Interviewer: The target is the sulfur transfer complex subunit TusB from Gallibacterium, possibly just one domain of it: MFYTLSHHHYDPQQLQALIANIIEQDALLCWQDGVLLPIKYPTIFQPISHYYLLENDVVARDLLSYFSTQQTNFSLITLADLVKLTEEYHPQIGL

The starting binder is a nanobody, numbered sequentially rather than by an antibody scheme: QVQLQESGGGLVQAGGSLRLSCAASGHTFSIVSMGWFRQAPGKEREFVGAIRWQNGKTSYADSVKDRFTISRDNAKNTVYLEMNNLKPEDTAVYYCAAAAILPRRVRDESWYEYWGQGTQVTVSS

This is the structural model for those sequences.
């Protein structure tokens, strides 16, 4: 499964339940306003083994220096990397 | 954009040791894994080993396990390949590679988006 989070707010209990159900065959991307979620809910994102942030959306919100100093269970990806995720993970589920 | 530059290749006698370096520059925040591949003349490029950037976890091809060690220096954005007990069959061009997406198949070169130019290692008998 390829999960994408695009909003700056989700119910924290529902968000935690989603992240707890992510398995190694899945991928998680925060993009658009969703790049704010690891900042708002750091304890919810801490246990996930790895997730992605779209760099364009991080840069657009002036967050690049914030994420560059953080613990790295995430990576910043380009639009080309996003295309590769959509090719390798199915189905895509936008939330 | 990520640029990779290998260095440290050369001629070494069998049983000897060599350390390769791979310096990453540019958009290095997007790198999640770095790997070493090699290509001997007339052969296909093969996996040597990889390191996960976040936790330093390594994996190696069976042919180099216990002889080669991958390490990293996060401050210099550099990965090293320490090669010990070298054999003539280790003669190859060695390539550094980097992935922006965590490889589902760490040994599969198609998961590595960025590649260096390669450095020649020649092991004489």
């Amino acid at each position: 499964m390829f999960y994408t989070l695009s909003h700056h707010h989700y119910d924290p209990q529902q968000l935690q339940a989603l992240i707890a159900n992510i398995i190694e065959q899945d991928a998680l991307l925060c993009w658009q306003d969703g790049v704010l979620l690891p900042i708002k809910y750091p304890t919810i994102f801490q246990p996930i083994s790895h997730y992605y942030l779209l760099e364009n959306d991080v840069v657009a919100r002036d967050l690049l220096s914030y994420f560059s100093t953080q613990q790295t269970n995430f990576s910043l990806i380009t639009l080309a990397d996003l295309v590769k995720l959509t090719e390798e993970y199915h189905p895509q589920i936008g939330l | 954009q990520v640029q990779l530059q290998e260095s440290g290749g050369g001629l070494v006698q069998a049983g000897g040791s060599l350390r390769l370096s791979c310096a990453a520059s540019g958009h290095t925040f997007s790198i999640v894994s770095m790997g070493w591949f090699r290509q001997a003349p007339g052969k296909e490029r093969e996996f040597v080993g990889a390191i996960r950037w976040q936790n330093g976890k390594t994996s190696y091809a069976d042919s180099v396990k216990d002889r080669f060690t991958i390490s990293r220096d996060n401050a210099k954005n550099t990965v090293y390949l320490e090669m010990n007990n070298l054999k003539p069959e280790d003669t190859a061009v060695y390539y550094c590679a980097a992935a922006a997406i965590l490889p589902r198949r760490v040994r599969d070169e198609s998961w590595y988006e960025y590649w260096g130019q390669g450095t020649q290692v020649t092991v004489s008998s």

How does it sit?

Designer: Every structure and binding outcome here is a computed prediction, not a measurement. In CDR1, His27 hydrogen-bonds to the target's Glu55, and Phe29 rests on its Leu64 and Ser68. Gln54 in CDR2 reaches the target's Thr72. CDR3 runs from the target's His50 and Tyr52 across a helix bearing Asp81, Lys84, Leu85 and Glu88.

Interviewer: Take leucine 102 to valine with arginine 104 to phenylalanine. Leu102 touches the target's His50 and bonds through its backbone to Tyr52. Arg104 hydrogen-bonds to the target's Glu88 backbone and lies against Tyr89.

Designer: That mutant is far less likely to bind, by the model. No reliable pose emerges, so neither change can be singled out.

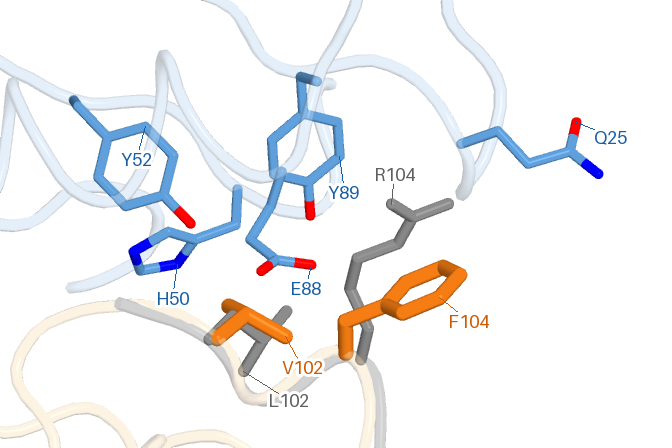
Leucine 102 to valine and arginine 104 to phenylalanine near the target's His50 and Tyr89, with old side chains gray, new ones orange and target residues blue. Only one of the repeated predictions is pictured each time, with dashes for its possible hydrogen bonds; the description keeps to bonds found in a majority of the models.

Interviewer: What about phenylalanine 29 to aspartate, isoleucine 101 to asparagine and arginine 104 to lysine? Ile101 nestles among the target's Tyr52, Asp81, Lys84 and Leu85.

Designer: Expect a much weaker binder, with no dependable placement. Making two hydrophobic contact residues polar plausibly removes burial the interface needs.

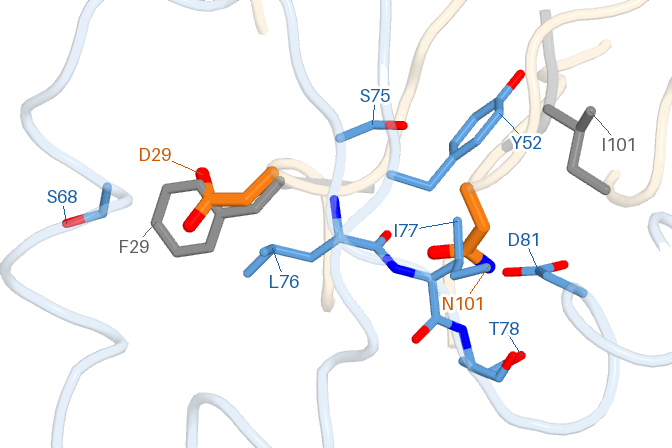
Isoleucine 101 to asparagine and phenylalanine 29 to aspartate, laid onto the earlier pose near the target's Tyr52 and Ser68.

Interviewer: And isoleucine 31 to tyrosine, where there is no steady contact, with arginine 104 to isoleucine?

Designer: It is predicted to be weaker. The pose is too uncertain to say why.

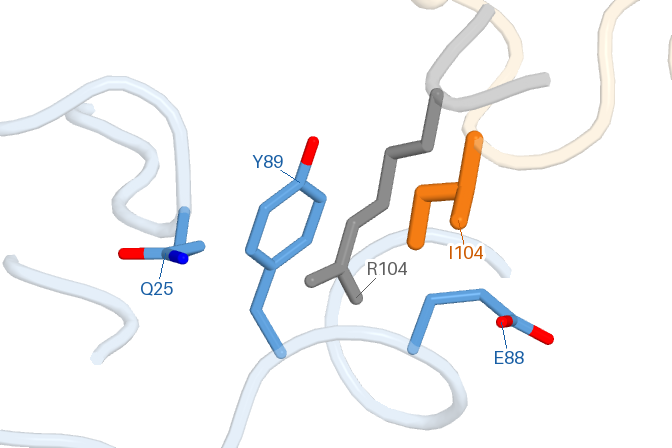
Arginine 104 to isoleucine near the target's Glu88 and Tyr89.

Interviewer: Suppose glutamine 54 to serine, leucine 102 to valine and arginine 104 to leucine. Gln54 hydrogen-bonds to the target's Thr72 backbone and touches Asn73.

Designer: Predicted binding is about unchanged, so the starting design remains the working design. Ser54 only grazes the target's Thr72, and Leu104 keeps just Tyr89. Val102 holds leucine's contacts and adds a backbone bond to the target's Tyr89, perhaps compensating.

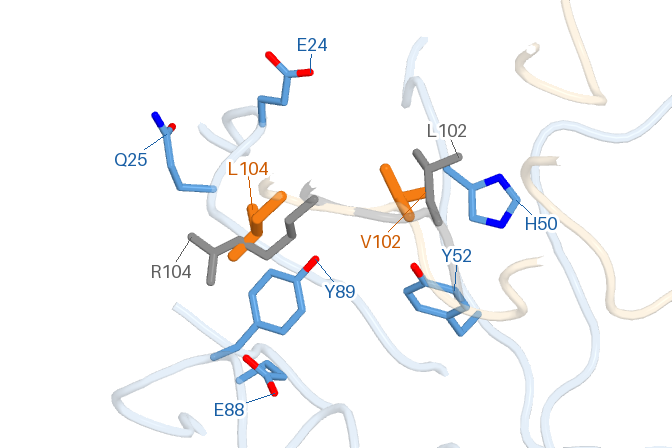
Leucine 102 to valine and arginine 104 to leucine near the target's His50, Tyr52 and Tyr89.

Interviewer: How about glutamine 54 to lysine with asparagine 55 to serine? Asn55 has no steady partner.

Designer: This is expected to be a stronger binder and becomes the working design. Lys54 keeps the bond to the target's Thr72 backbone, Ser55 stays free, and the binder's Arg105 now nears the target's like-charged Lys84. Those contacts don't explain the gain.

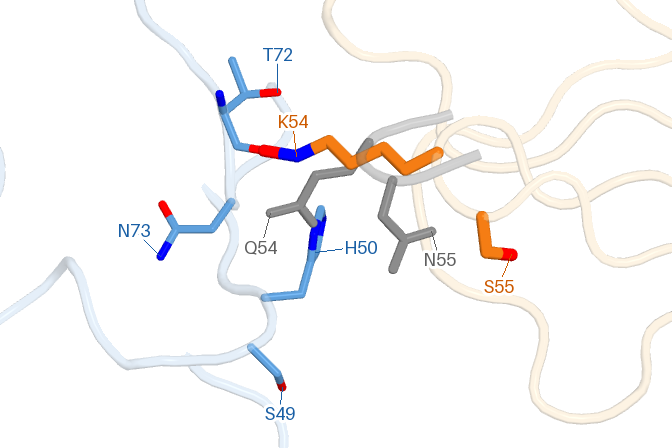
Glutamine 54 to lysine and asparagine 55 to serine near the target's Thr72 and Asn73.

Interviewer: Now alanine 100 to serine, arginine 104 to proline and glutamate 113 to aspartate. Ala100's backbone bonds to the target's Ser75. Glu113 hydrogen-bonds to the target's Thr78 but sits near its like-charged Asp81.

Designer: Binding becomes far less likely, by the model, and no convincing complex forms. Together the changes may disturb CDR3's shape.

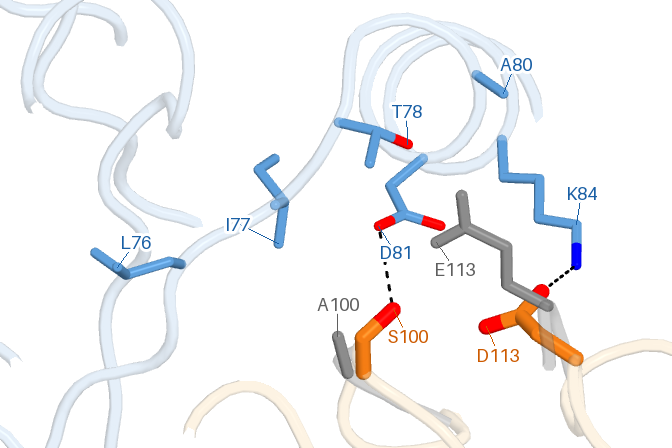
Alanine 100 to serine and glutamate 113 to aspartate near the target's Thr78 and Asp81.

Interviewer: Consider valine 32 to threonine, alanine 100 to glutamate and arginine 105 to leucine. Val32 brushes the target's His50 and Ser75, and Arg105 forms a salt bridge with its Glu88.

Designer: A much weaker binder is expected, with no settled pose. Removing that bridge and adding an acid near the target's Asp81 could both hurt.

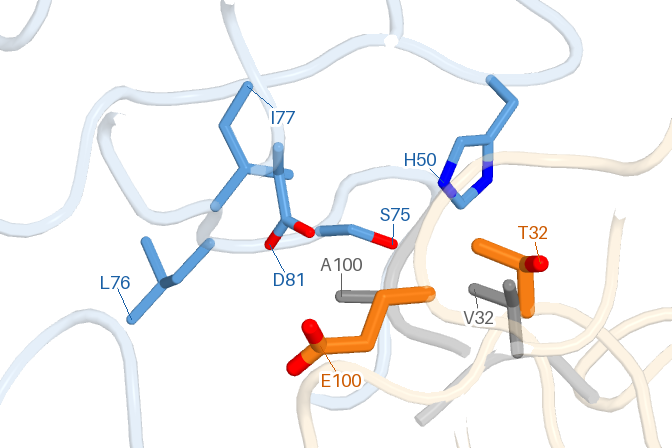
Alanine 100 to glutamate and valine 32 to threonine near the target's His50, Ser75 and Asp81.

Interviewer: What of just alanine 100 to serine and arginine 104 to proline, at the target's Ser75 and Glu88?

Designer: Again the predicted loss is large and the placement unreliable. So the earlier drop doesn't require aspartate at 113.

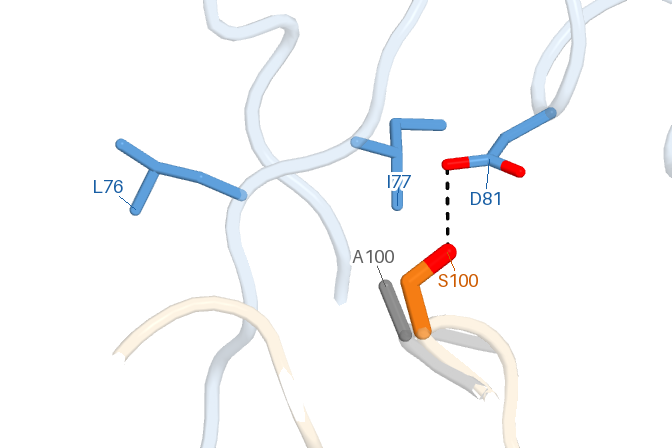
Alanine 100 to serine near the target's Ile77 and Asp81.

Interviewer: Take phenylalanine 29 to leucine, arginine 104 to proline and glutamate 113 to aspartate. Phe29 currently touches the target's Leu64, Ser68, Phe74 and Leu76.

Designer: The model rates it level with the working design, which stays. Leu29 loses the target's Leu64 but gains a backbone-to-backbone bond with Leu76. Pro104 rests on the target's Glu88, and Asp113 bridges to Lys84 while still near Asp81. Proline's effect seems to depend on the accompanying changes.

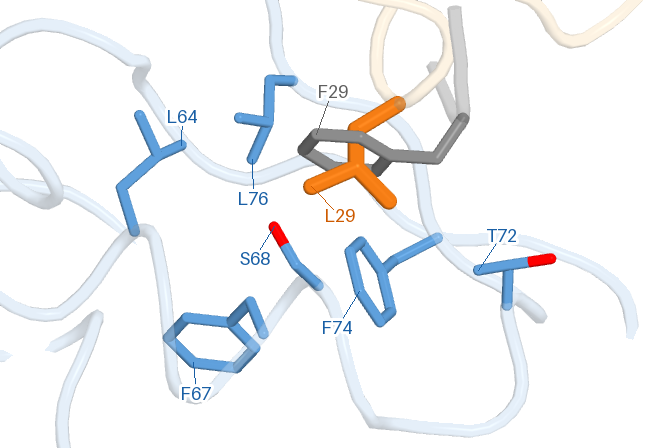
Phenylalanine 29 to leucine near the target's Ser68, Phe74 and Leu76.

Interviewer: Then serine 30 to aspartate, leucine 102 to proline and glutamate 113 to lysine? Ser30 hydrogen-bonds to the target's Leu76 backbone.

Designer: This mutant is much less likely to bind, by the model, and finds no clear pose. Proline lacks an amide hydrogen and might break the backbone bond to the target's Tyr52, though nothing isolates it.

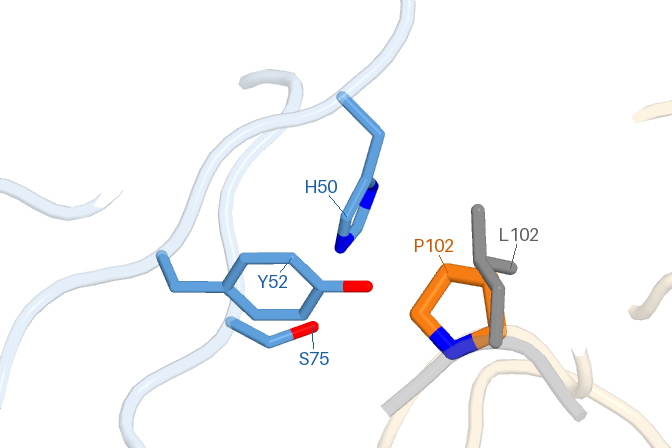
Leucine 102 to proline near the target's His50 and Tyr52.

Interviewer: And leucine 102 to valine with arginine 104 to histidine, at the target's His50 and Glu88?

Designer: Weaker binding is predicted. Val102 preserves leucine's contacts. His104 touches the target's Gln25 and hydrogen-bonds to Tyr89, but loses the Glu88 backbone bond. That alone can't explain it, since leucine and proline lose that bond too in mutants that hold level.

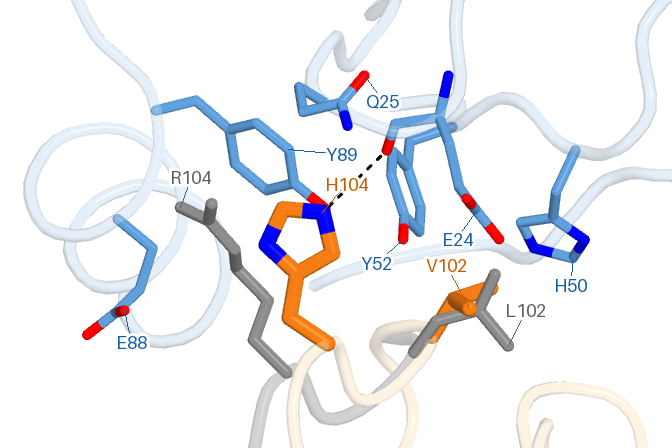
Arginine 104 to histidine and leucine 102 to valine near the target's Gln25, His50 and Tyr89.

Interviewer: Try isoleucine 101 to serine, tryptophan 111 to phenylalanine and tyrosine 114 to tryptophan. Trp111 covers the target's Lys84 and Glu88, while Tyr114 skims its Thr78.

Designer: Predicted binding falls sharply, leaving no trustworthy pose. Shrinking both 101 and 111 probably strips nonpolar cover from the target's helix.

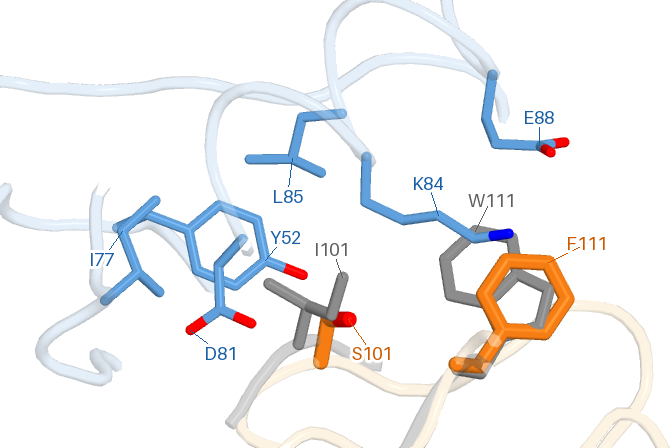
Isoleucine 101 to serine and tryptophan 111 to phenylalanine, laid onto the earlier pose near the target's Lys84, Leu85 and Glu88.

Interviewer: What about phenylalanine 29 to leucine, isoleucine 101 to methionine and arginine 104 to proline? Ile101 still sits between the target's Tyr52 and that helix.

Designer: It is more likely to bind, by the model, and takes over as the working design. Leu29 again bonds to the target's Leu76 backbone, Pro104 touches Glu88, and Met101 keeps isoleucine's partners. Flexible methionine may fit better, but the earlier mutant with Leu29 and Pro104 also differs at 113, so credit is uncertain.

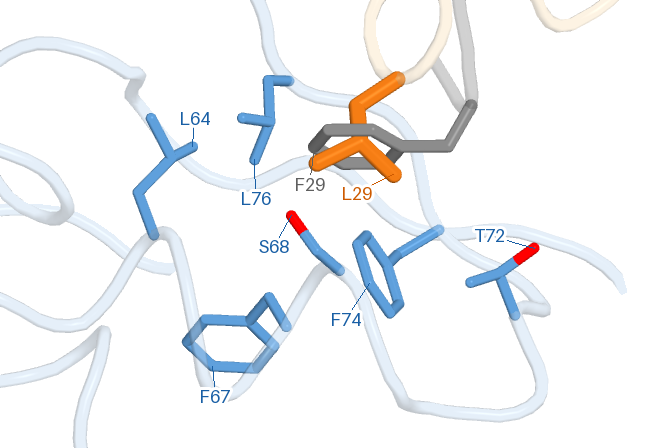
Phenylalanine 29 to leucine near the target's Ser68 and Leu76.

Interviewer: From there, alanine 100 to serine, methionine 101 to isoleucine and glutamate 113 to aspartate? Glu113's only notable neighbor is now the target's Asp81.

Designer: The result is expected to be a weaker binder. Positions 100 and 101 keep their partners, and Asp113 adds a bridge to the target's Lys84 while remaining near Asp81. The contacts offer no clear cause.

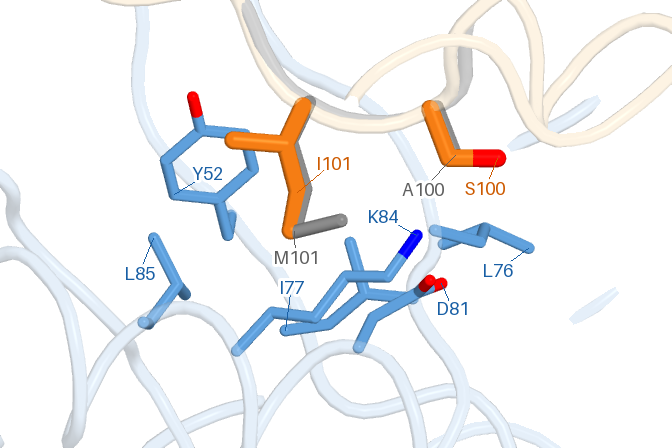
Methionine 101 to isoleucine and alanine 100 to serine near the target's Tyr52, Asp81 and Leu85.

Interviewer: Consider histidine 27 to lysine, serine 30 to isoleucine and lysine 54 to threonine. The old residues meet the target's Glu55, Leu76 and Thr72, respectively.

Designer: By the model, binding is less likely. Lys27 makes a salt bridge with the target's Glu55, but Thr54 scarcely reaches Thr72. Ile30 loses the hydrogen bond to the target's Leu76, and Leu29 lets go of it too. Loosening that anchor may outweigh the bridge.

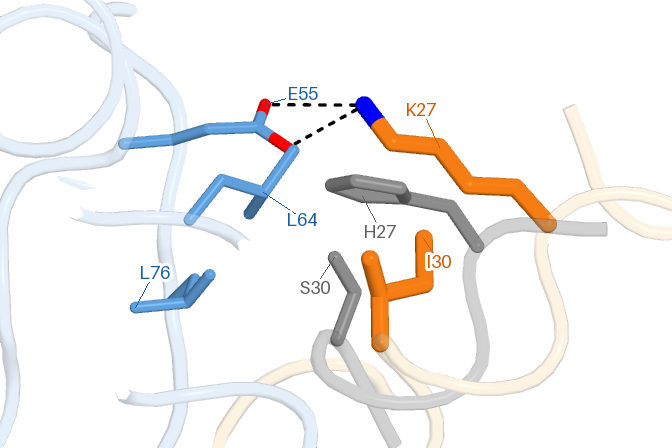
Histidine 27 to lysine and serine 30 to isoleucine near the target's Glu55 and Leu76.

Interviewer: And leucine 29 to phenylalanine, lysine 54 to tyrosine and alanine 100 to serine? Leu29 holds the target's Ser68 and Leu76.

Designer: That is predicted to bind more weakly. Phe29 regains the target's Leu64, Tyr54 touches Gln71 and Thr72, and Ser100 adds a hydrogen bond to Asp81. Yet position 29 loses its backbone bond to the target's Leu76, which may matter more.

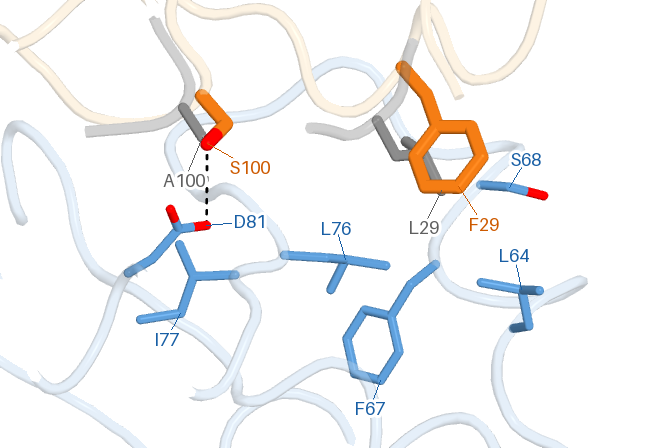
Leucine 29 to phenylalanine and alanine 100 to serine near the target's Leu64, Leu76 and Asp81.

Interviewer: Suppose arginine 52 to leucine, alanine 100 to phenylalanine and leucine 102 to tyrosine. The binder's Arg52 lightly touches the target's Ser49 and His50.

Designer: Expect a far weaker binder, without a credible pose. Aromatic rings at 100 and 102 probably crowd a stretch whose backbone must approach the target closely.

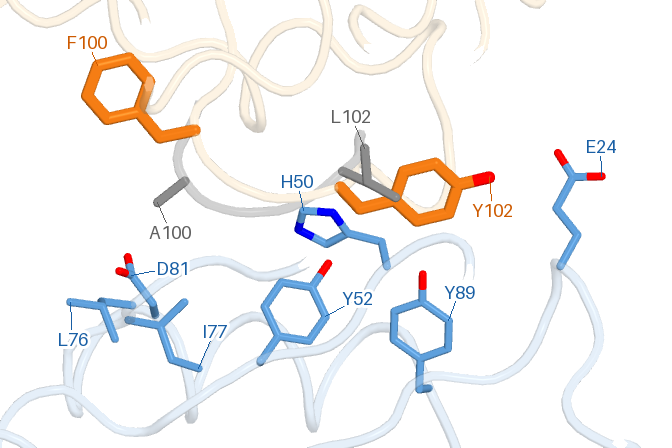
Leucine 102 to tyrosine and alanine 100 to phenylalanine near the target's His50, Tyr52 and Ile77.

Interviewer: How about lysine 54 to asparagine, proline 104 to arginine and glutamate 113 to arginine? The old residues lie by the target's Thr72, Glu88 and Asp81, respectively.

Designer: This mutant is expected to be a much stronger binder and becomes the working design. Asn54 hydrogen-bonds to the backbone and side chain of the target's Thr72. Arg104 recovers the target's Glu88 backbone and Tyr89. Arg113 rests on the target's Ala80 and forms a salt bridge with Asp81. Turning repulsion into attraction likely helps, though the changes share the credit.

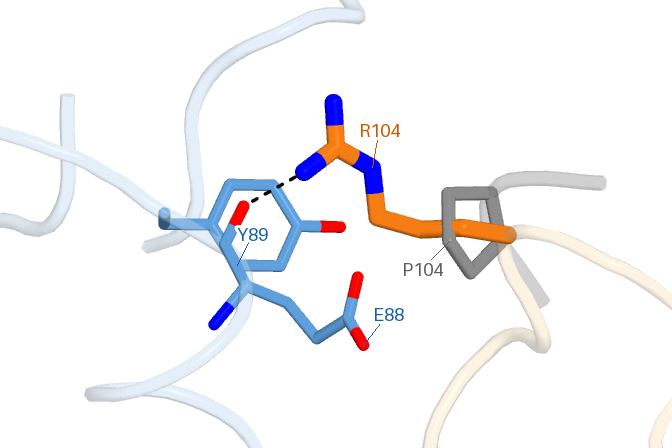
Proline 104 to arginine near the target's Glu88 and Tyr89.

Interviewer: Take asparagine 54 to lysine, alanine 100 to serine and methionine 101 to isoleucine. Ala100 now also touches the target's Ile77, and Met101 keeps its earlier partners.

Designer: Predicted binding holds about steady, so the working design stays. Lys54 merely touches the target's Thr72, Ser100 loses Ile77, and Ile101 loses Asp81, while Arg113 adds a bond to Ala80's backbone. This suggests the preceding gain owes more to the arginines than to Asn54.

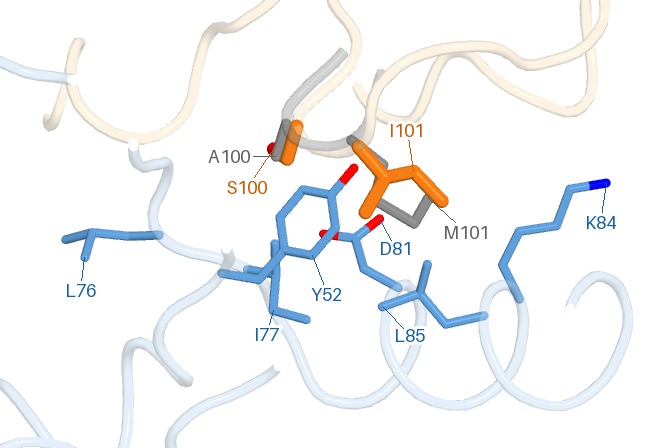
Methionine 101 to isoleucine and alanine 100 to serine near the target's Tyr52, Ile77 and Asp81.

Interviewer: Which design comes out best overall?

Designer: The working design, which differs from the start by Leu29, Asn54, Ser55, Met101 and Arg113. It is predicted to bind far more strongly, with a confidently modelled interface: QVQLQESGGGLVQAGGSLRLSCAASGHTLSIVSMGWFRQAPGKEREFVGAIRWNSGKTSYADSVKDRFTISRDNAKNTVYLEMNNLKPEDTAVYYCAAAAMLPRRVRDESWYRYWGQGTQVTVSS

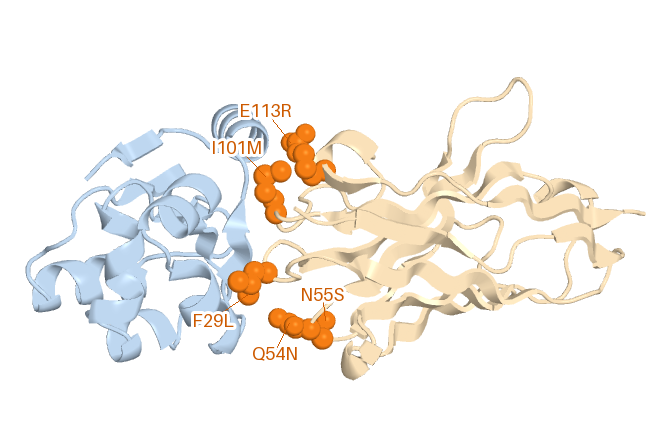
The whole final complex, with the target pale blue, the binder pale orange and side chains that differ from the start as orange spheres.

Interviewer: So what does this target want from a binder?

Designer: The predictions favor backbone hydrogen bonds supported by nonpolar packing. In CDR1, that means leucine at 29 and serine at 30 holding the target's Leu76. In CDR3, it means a small residue at 100 by the target's Ser75, methionine or isoleucine at 101 against Tyr52 and Leu85, an aliphatic residue at 102 by His50, and tryptophan at 111 over Lys84 and Glu88. They also favor arginines at 104, 105 and 113, facing the target's Glu88 and Asp81. Position 54 is more forgiving.

They argue against polar residues at 29 or 101, bulk at 100, proline or a large ring at 102, and an acid at 113. All these lessons come from combined changes, so each is an inference.